Engineer: The target is cytokinin riboside 5'-monophosphate phosphoribohydrolase.

Target sequence: MKIGIFCSANDNIDPDFFKLTAELGRWVGEQGHTLVFGGSNQGLMECIGRAAHEAGAQTVGVVPRILEAGGRVSDSVDVNIACDNLSDRKELILARSDVFVALPGGIGTLDEVFTVAAAHTIGYHRKRVVLYNMKGFWDRAIDMLDDLQCRGFIRGRWTDFITVADSLDEVVAALG

Starting minibinder: GRIHLDEYGNELTREEKIERLVEVALRIQGEDGYADEDDEEYFAEYFSRLSDEQINEFMDTYF

Backbone model:
């Protein structure tokens, strides 16, 4: 399958996130899946790209031209798709992926998660996003979603379009 | 290409265009996770090597 990854490109984060990310990347490659990601040569993006590539996955990077021109593309990208801006990047990753996994990240990662989730709720697709809740990273976002649902701001259950996984085994089960 | 103006209506100089492009690159990279003074210097040097035509193509894309 084609697995889209949303994550941080920040190098200065908890080393355990790199370890868990590399484990997921190896699984992606060992299963013969395709990785679709932001293509950066930094942080968890570089980590997942390298681990998946070394384990035999085809890797598809979607990279803004201004960053590509500046040499910020991972050497582990097999197929490079250029885009002009972050909006185009999200659309290309969405179109090229069957399912998504969100690793630790910031505003850009949340934007990507909610873009997929929102498109699902209005019937544009049935693709799901998995929050890989490494070390409880997503707990506060989960609390926020629970609160919005409790207060009537989410139609139905947010768990119908966002799945939480607390381990690699749970991620794998959610992707199945 | 388009004419690019500052907040006072003056045409941007090459140096001013480069400054704005560096800011765009840092913002996009920073939204991925992290951008600092070393990245700023890197992009400034990168854009300083480009032709005026190449600079204007980037300006047309992002501004």
């Amino acid at each position: 399958m084609k697995i889209g990854i949303f994550c941080s490109a920040n190098d200065n984060i908890d080393p355990d996130f790199f370890k868990l990310t590399a484990e997921l990347g190896r699984w992606v490659g060992e299963q013969g899946h395709t990785l679709v990601f932001g293509g950066s040569n930094q942080g968890l993006m570089e980590c997942i790209g390298r681990a998946a590539h070394e384990a035999g996955a085809q890797t598809v990077g979607v990279v803004p031209r201004i960053l590509e021109a500046g040499g910020r593309v991972s050497d582990s990208v097999d197929v490079n798709i250029a885009c002009d801006n972050l909006s185009d990047r999200k659309e290309l990753i969405l179109a090229r992926s069957d399912v998504f996994v969100a690793l630790p990240g910031g505003i850009g990662t949340l934007d990507e998660v909610f873009t997929v989730a929102a498109a699902h709720t209005i019937g544009y697709h049935r693709k799901r996003v998995v929050l890989y809740n490494m070390k409880g990273f997503w707990d506060r976002a989960i609390d926020m979603l629970d609160d919005l649902q409790c207060r009537g701001f989410i139609r139905g259950r947010w768990t119908d379009f966002i799945t939480v996984a607390d381990s690699l085994d749970e991620v794998v089960a959610a992707l199945g | 290409g388009r004419i690019h103006l500052d907040e006072y209506g003056n045409e941007l100089t090459r140096e001013e265009k480069i400054e704005r492009l560096v800011e765009v690159a840092l913002r996009i990279q920073g939204e991925d996770g992290y951008a600092d003074e070393d990245d700023e210097e890197y992009f400034a040097e990168y854009f300083s090597r480009l032709s005026d035509e190449q600079i204007n193509e980037f300006m047309d894309t992002y501004f």

Analyst: All structures and binding outcomes here are computational predictions, and none has been measured.

Engineer: What does the first step, Y34D in the binder, do?

Analyst: It is predicted to be neutral and is not kept. The starting design has no reliable placement on the target, and the new loop aspartate only grazes target N10.

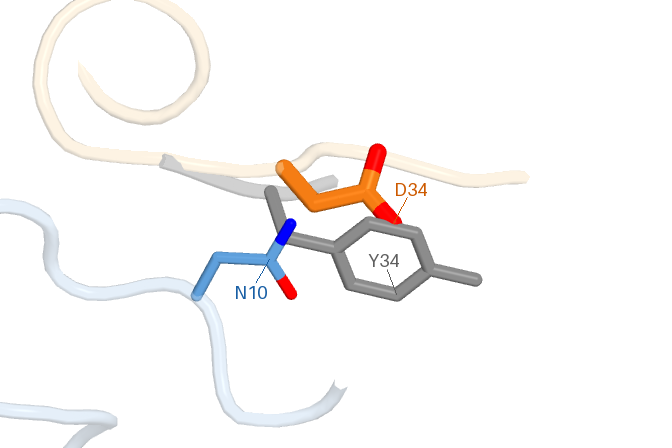
Binder Y34D near target N10, with the old side chain gray, the new one orange and target residues blue. Here and below, any dashes link polar atoms that lie close in one sampled model; the text counts only contacts that most of the models share.

Engineer: What about I28F, D32T and Y34H together?

Analyst: Predicted binding is essentially unchanged, so the start remains the running best. Neither design settles convincingly on the target, leaving no contacts to compare.

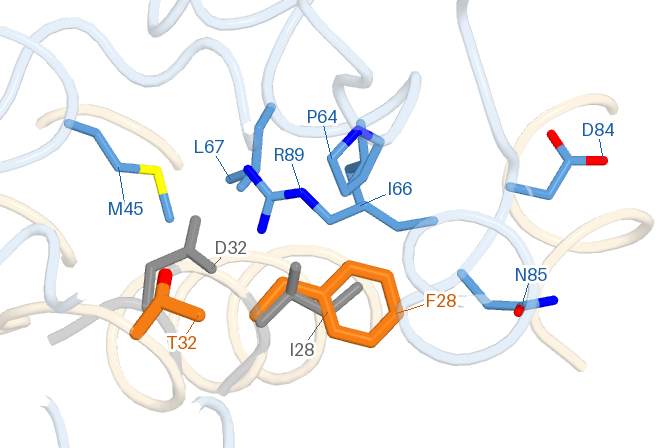
Binder D32T and I28F with target M45, I66, L67 and R89.

Engineer: And Q29R, Y34A and F58Q?

Analyst: That combination is predicted to bind more weakly and is dropped. Its placement is also uncertain, so contacts cannot explain the decline.

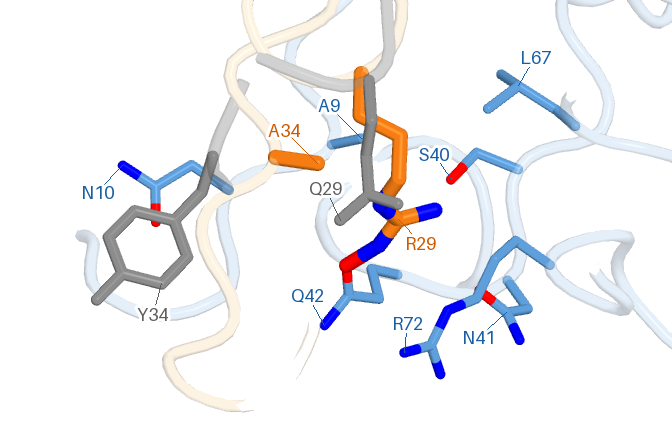
Binder Q29R and Y34A with target N10, Q42 and R72.

Engineer: What happens with F43M, in the binder's second helix?

Analyst: It is predicted to be strongly beneficial and becomes the running best. The binder now has a defined position, with M43 against target G70. Glycine leaves the helix backbone exposed, and a flexible methionine may fit there better than a rigid ring, though this contact alone hardly explains so large a gain.

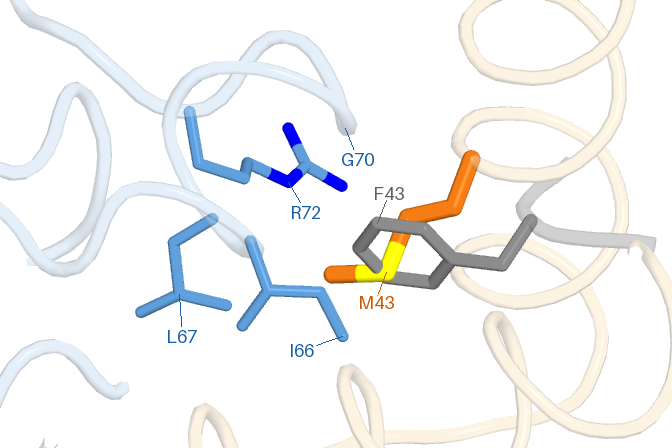
Binder F43M with target I66, L67, G70 and R72.

Engineer: Building on that, how do I28W and Q29F fare in the first helix?

Analyst: Predicted binding is much weaker, and both are discarded. Tryptophan extends the isoleucine's contact with target L67 and L86 to P64, I66 and N85. Phenylalanine trades the glutamine's hydrogen bonds to target Q42 and R72 for packing on L67, G70 and R72. The binder shifts, and its D32 loses target A9 and M45. The added bulk may displace the helix, but neither substitution can be singled out.

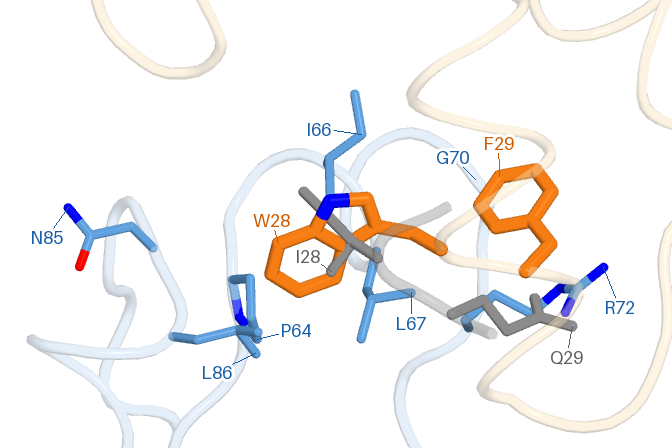
Binder I28W and Q29F with target I66, L67, R72 and L86.

Engineer: What does E31Y do in that same helix?

Analyst: This design is predicted to bind more tightly and takes over as the running best. The glutamate only rested on target L86. Tyrosine keeps that contact, packs on target G108 and D111, and hydrogen-bonds to D111 and the G108 backbone. Its ring probably suits the leucine, while its hydroxyl can donate a hydrogen bond near an acidic residue that would repel glutamate. The gain comes despite binder Q29 losing its bond to target Q42.

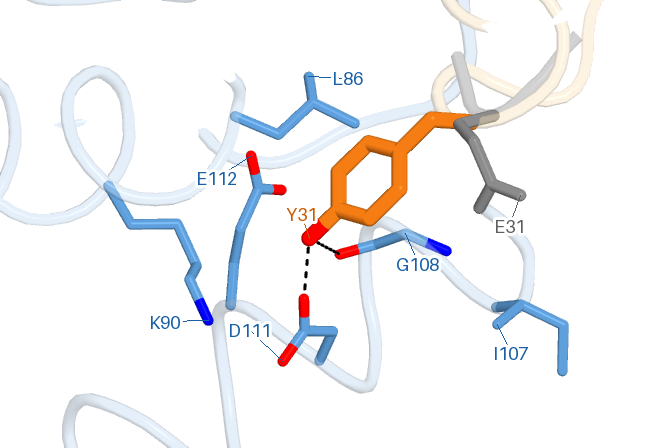
Binder E31Y with target L86, G108 and D111.

Engineer: How about I28F, Q29D and L50A?

Analyst: Together they are predicted to be deleterious, so the running best stands. Binder F28 adds packing on target P64 and I66, D29 turns the hydrogen bond with target R72 into a salt bridge, and A50 loses the leucine's faint touch on target A69. These mostly attractive contacts don't account for the outcome.

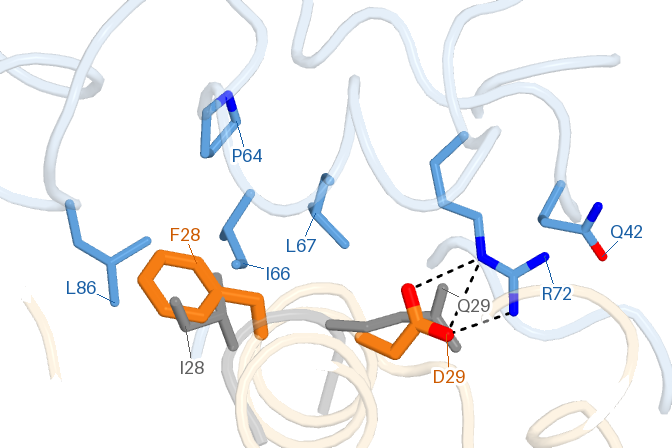
Binder I28F and Q29D with target P64, I66 and R72.

Engineer: And I28F with G30E and T61I?

Analyst: This set is predicted to be beneficial, and all three are carried forward. Binder F28 spreads beyond target L67 and L86 onto P64, I66 and N85, a largely nonpolar patch suited to a ring. In the third helix, I61 gains contact with target D84. Binder position 30 has no lasting contact either way, although glutamate generally favors a helix more than glycine does. The credit cannot be divided among them.

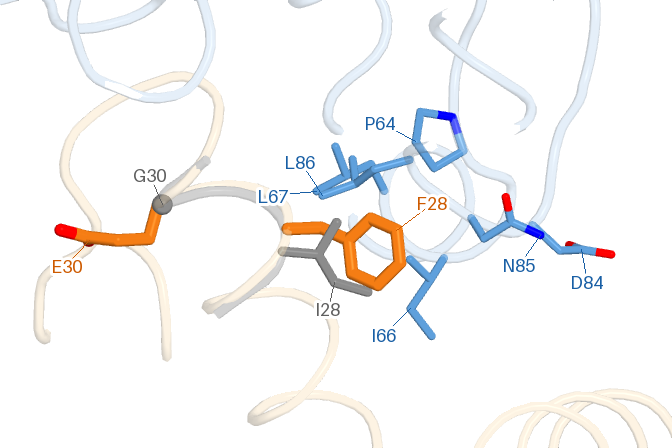
Binder I28F and G30E with target P64, I66, L67 and L86.

Engineer: What if that isoleucine changes again, with I61Q?

Analyst: The prediction is neutral, and isoleucine stays. Glutamine only brushes target D84, and binder Q29 loses its recently regained bond to target Q42. Neither contact seems decisive.

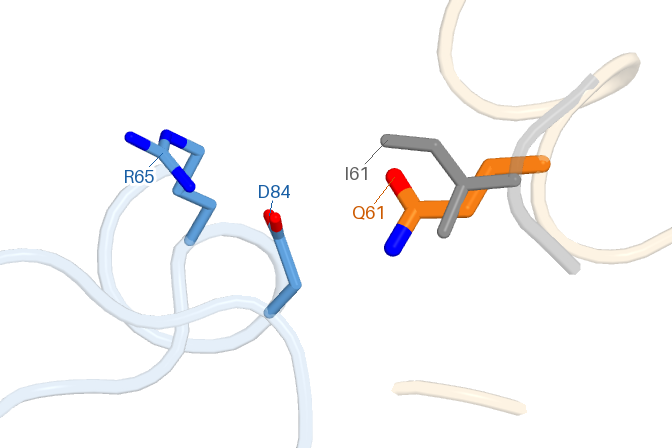
Binder I61Q with target R65 and D84.

Engineer: What comes of Y31F, E57D and Y62R?

Analyst: They are predicted to be strongly deleterious and are set aside. Binder F31 still packs on target L86 and G108 but, lacking the hydroxyl, loses the hydrogen bonds to G108 and D111. Arginine at binder position 62 gives up the tyrosine's packing on target I66 and its bond to the D84 backbone, making a backbone hydrogen bond to N85 instead. Position 57 stays out of steady contact. Either lost tyrosine could matter, as could the hydrogen bonds that binder Q29 and Y42 also lose.

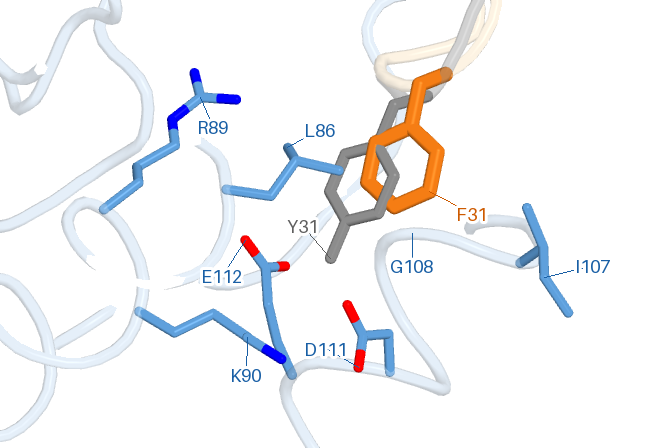
Binder Y31F with target L86, G108 and D111.

Engineer: And Y31Q with Y62K?

Analyst: Again the design is predicted to bind much more weakly, leaving the running best unchanged. Binder Q31 touches target L86 and G108 without the tyrosine's hydrogen bonds, so polarity alone appears insufficient, perhaps for lack of reach. Binder K62 behaves like the arginine, leaving target I66 and D84 for N85. Both tyrosines change together, so their contributions remain entangled.

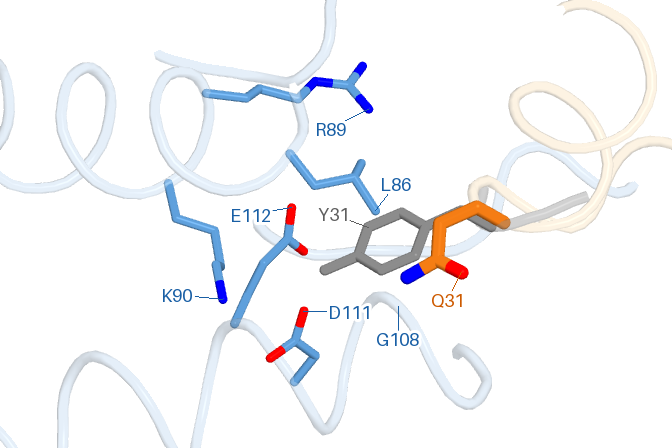
Binder Y31Q with target L86, G108 and D111.

Engineer: What about Y42L, in the second helix?

Analyst: Weaker binding is predicted, so tyrosine is retained. It lies against target G71 and R72 and hydrogen-bonds to the G71 backbone, whereas leucine scarcely reaches R72. This target loop seems to prefer a flat side chain with a polar tip.

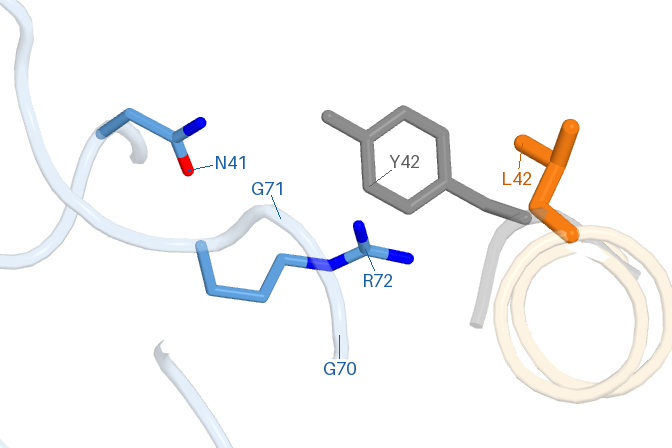
Binder Y42L with target G71 and R72.

Engineer: How does D32S turn out, back in the first helix?

Analyst: It is predicted to be highly deleterious and is rejected. The backbone hydrogen bond with target A9 survives, but packing on target M45 disappears, and the salt bridge with target R89 becomes an ordinary hydrogen bond. With only one substitution involved, this suggests that the aspartate's charge, its size or both matter greatly.

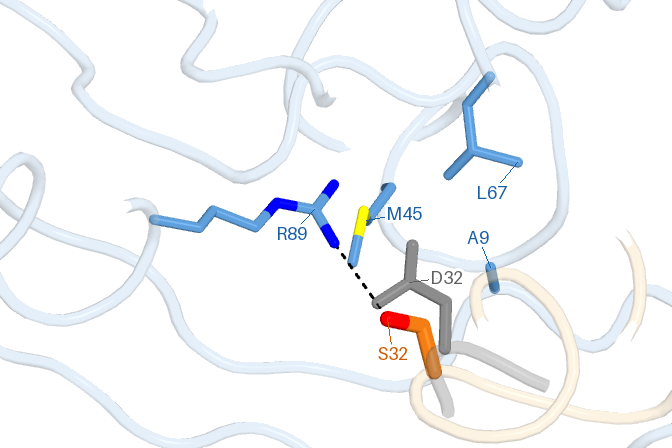
Binder D32S with target A9, M45 and R89.

Engineer: What do F28V, Y31F and Y42M do?

Analyst: The predicted result is far weaker binding, and none is kept. The smaller binder V28 loses target P64 and N85, F31 again lacks the bonds to target G108 and D111, and M42 leaves target G71 and R72 for G70. Binder Q29 also loses its hydrogen bonds. Several of these losses may contribute.

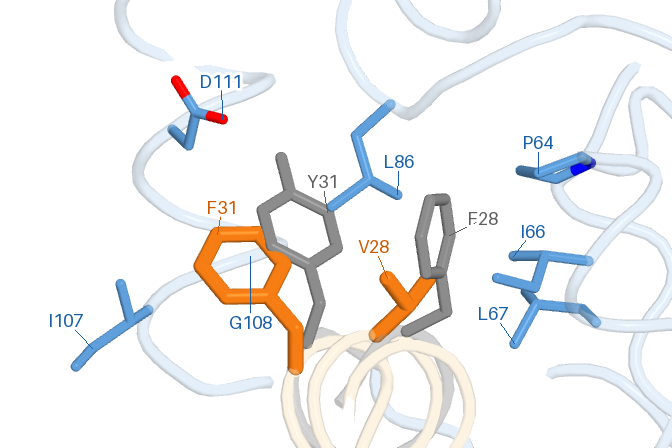
Binder F28V and Y31F with target P64, L86, G108 and D111.

Engineer: And V24D, D39E and E57Y?

Analyst: This step is predicted to be strongly deleterious, so the running best holds. Binder D24 presses on target I66, which valine only skimmed. Binder E39 preserves the salt bridge with target R72, while Q29 loses its bond there, and Y57 gains contact with target R65. Placing a charge against a nonpolar isoleucine is a plausible cost, but it is not isolated here.

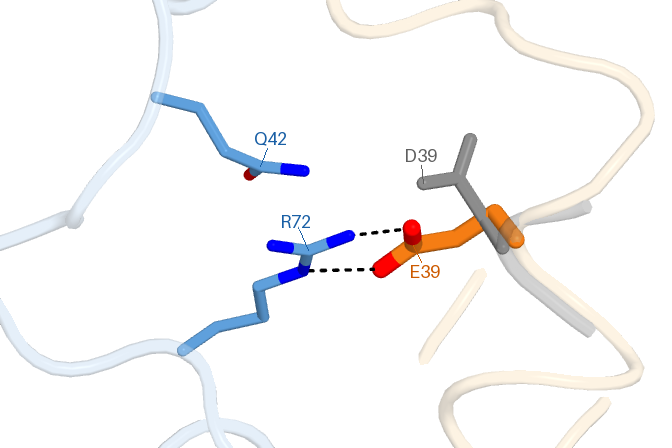
Binder D39E with target Q42 and R72.

Engineer: What about Y34D with F58L?

Analyst: The pair is predicted to bind more tightly and becomes the running best. Binder D34 touches target N10, as the tyrosine did. In the third helix, L58 keeps target R65 but gives up I66 and A69. Meanwhile, binder V24 packs on target I66, and Y62 gains a bond to the I66 backbone and packing on D84. The smaller leucine may let its neighbors settle closer. Y34D was neutral earlier, but in a design with no reliable placement, so it may contribute here too.

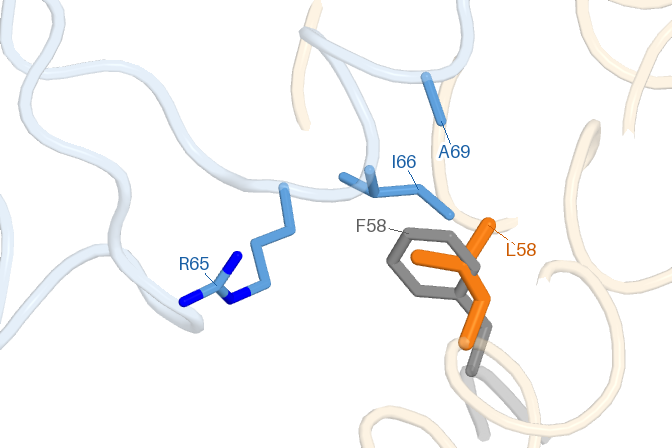
Binder F58L with target R65, I66 and A69.

Engineer: Which design is best overall?

Analyst: That last one, carrying I28F, G30E, E31Y, Y34D, F43M, F58L and T61I. It has a confidently modelled interface and is predicted to bind far more tightly than the start.

Final sequence: GRIHLDEYGNELTREEKIERLVEVALRFQEYDGDADEDDEEYMAEYFSRLSDEQINELMDIYF

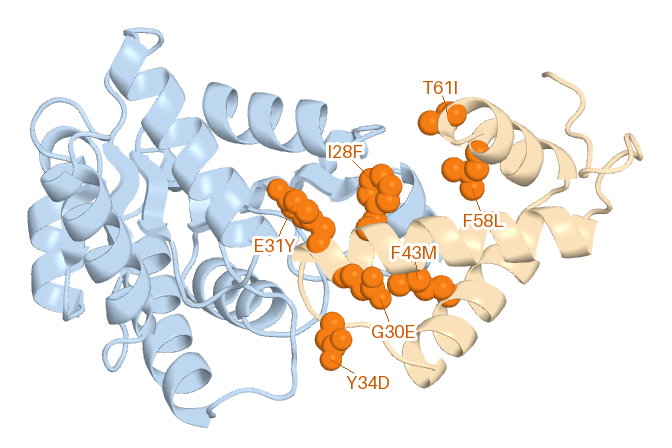
The whole final complex, with the target pale blue, the binder pale orange and side chains that differ from the start as orange spheres.

Engineer: So what does this target want from a binder?

Analyst: Single substitutions give the clearest guidance. The predictions favor methionine at binder position 43 against target G70, tyrosine at 31 reaching target G108 and D111, aspartate at 32 paired with target R89, and tyrosine at 42 along target G71 and R72.

Less directly, they favor nonpolar cover for the target's I66 and L67 patch, centered on binder F28 and supported by L21, V24, F47 and Y62. Binder Q29 and D39 supply polar partners for target Q42 and R72, while position 61 accepts either isoleucine or glutamine.

They argue against serine at binder position 32 and leucine at 42. On the evidence of combined substitutions only, they also discourage large rings at both 28 and 29, a charge at 24, and replacing the tyrosines at 31 and 62.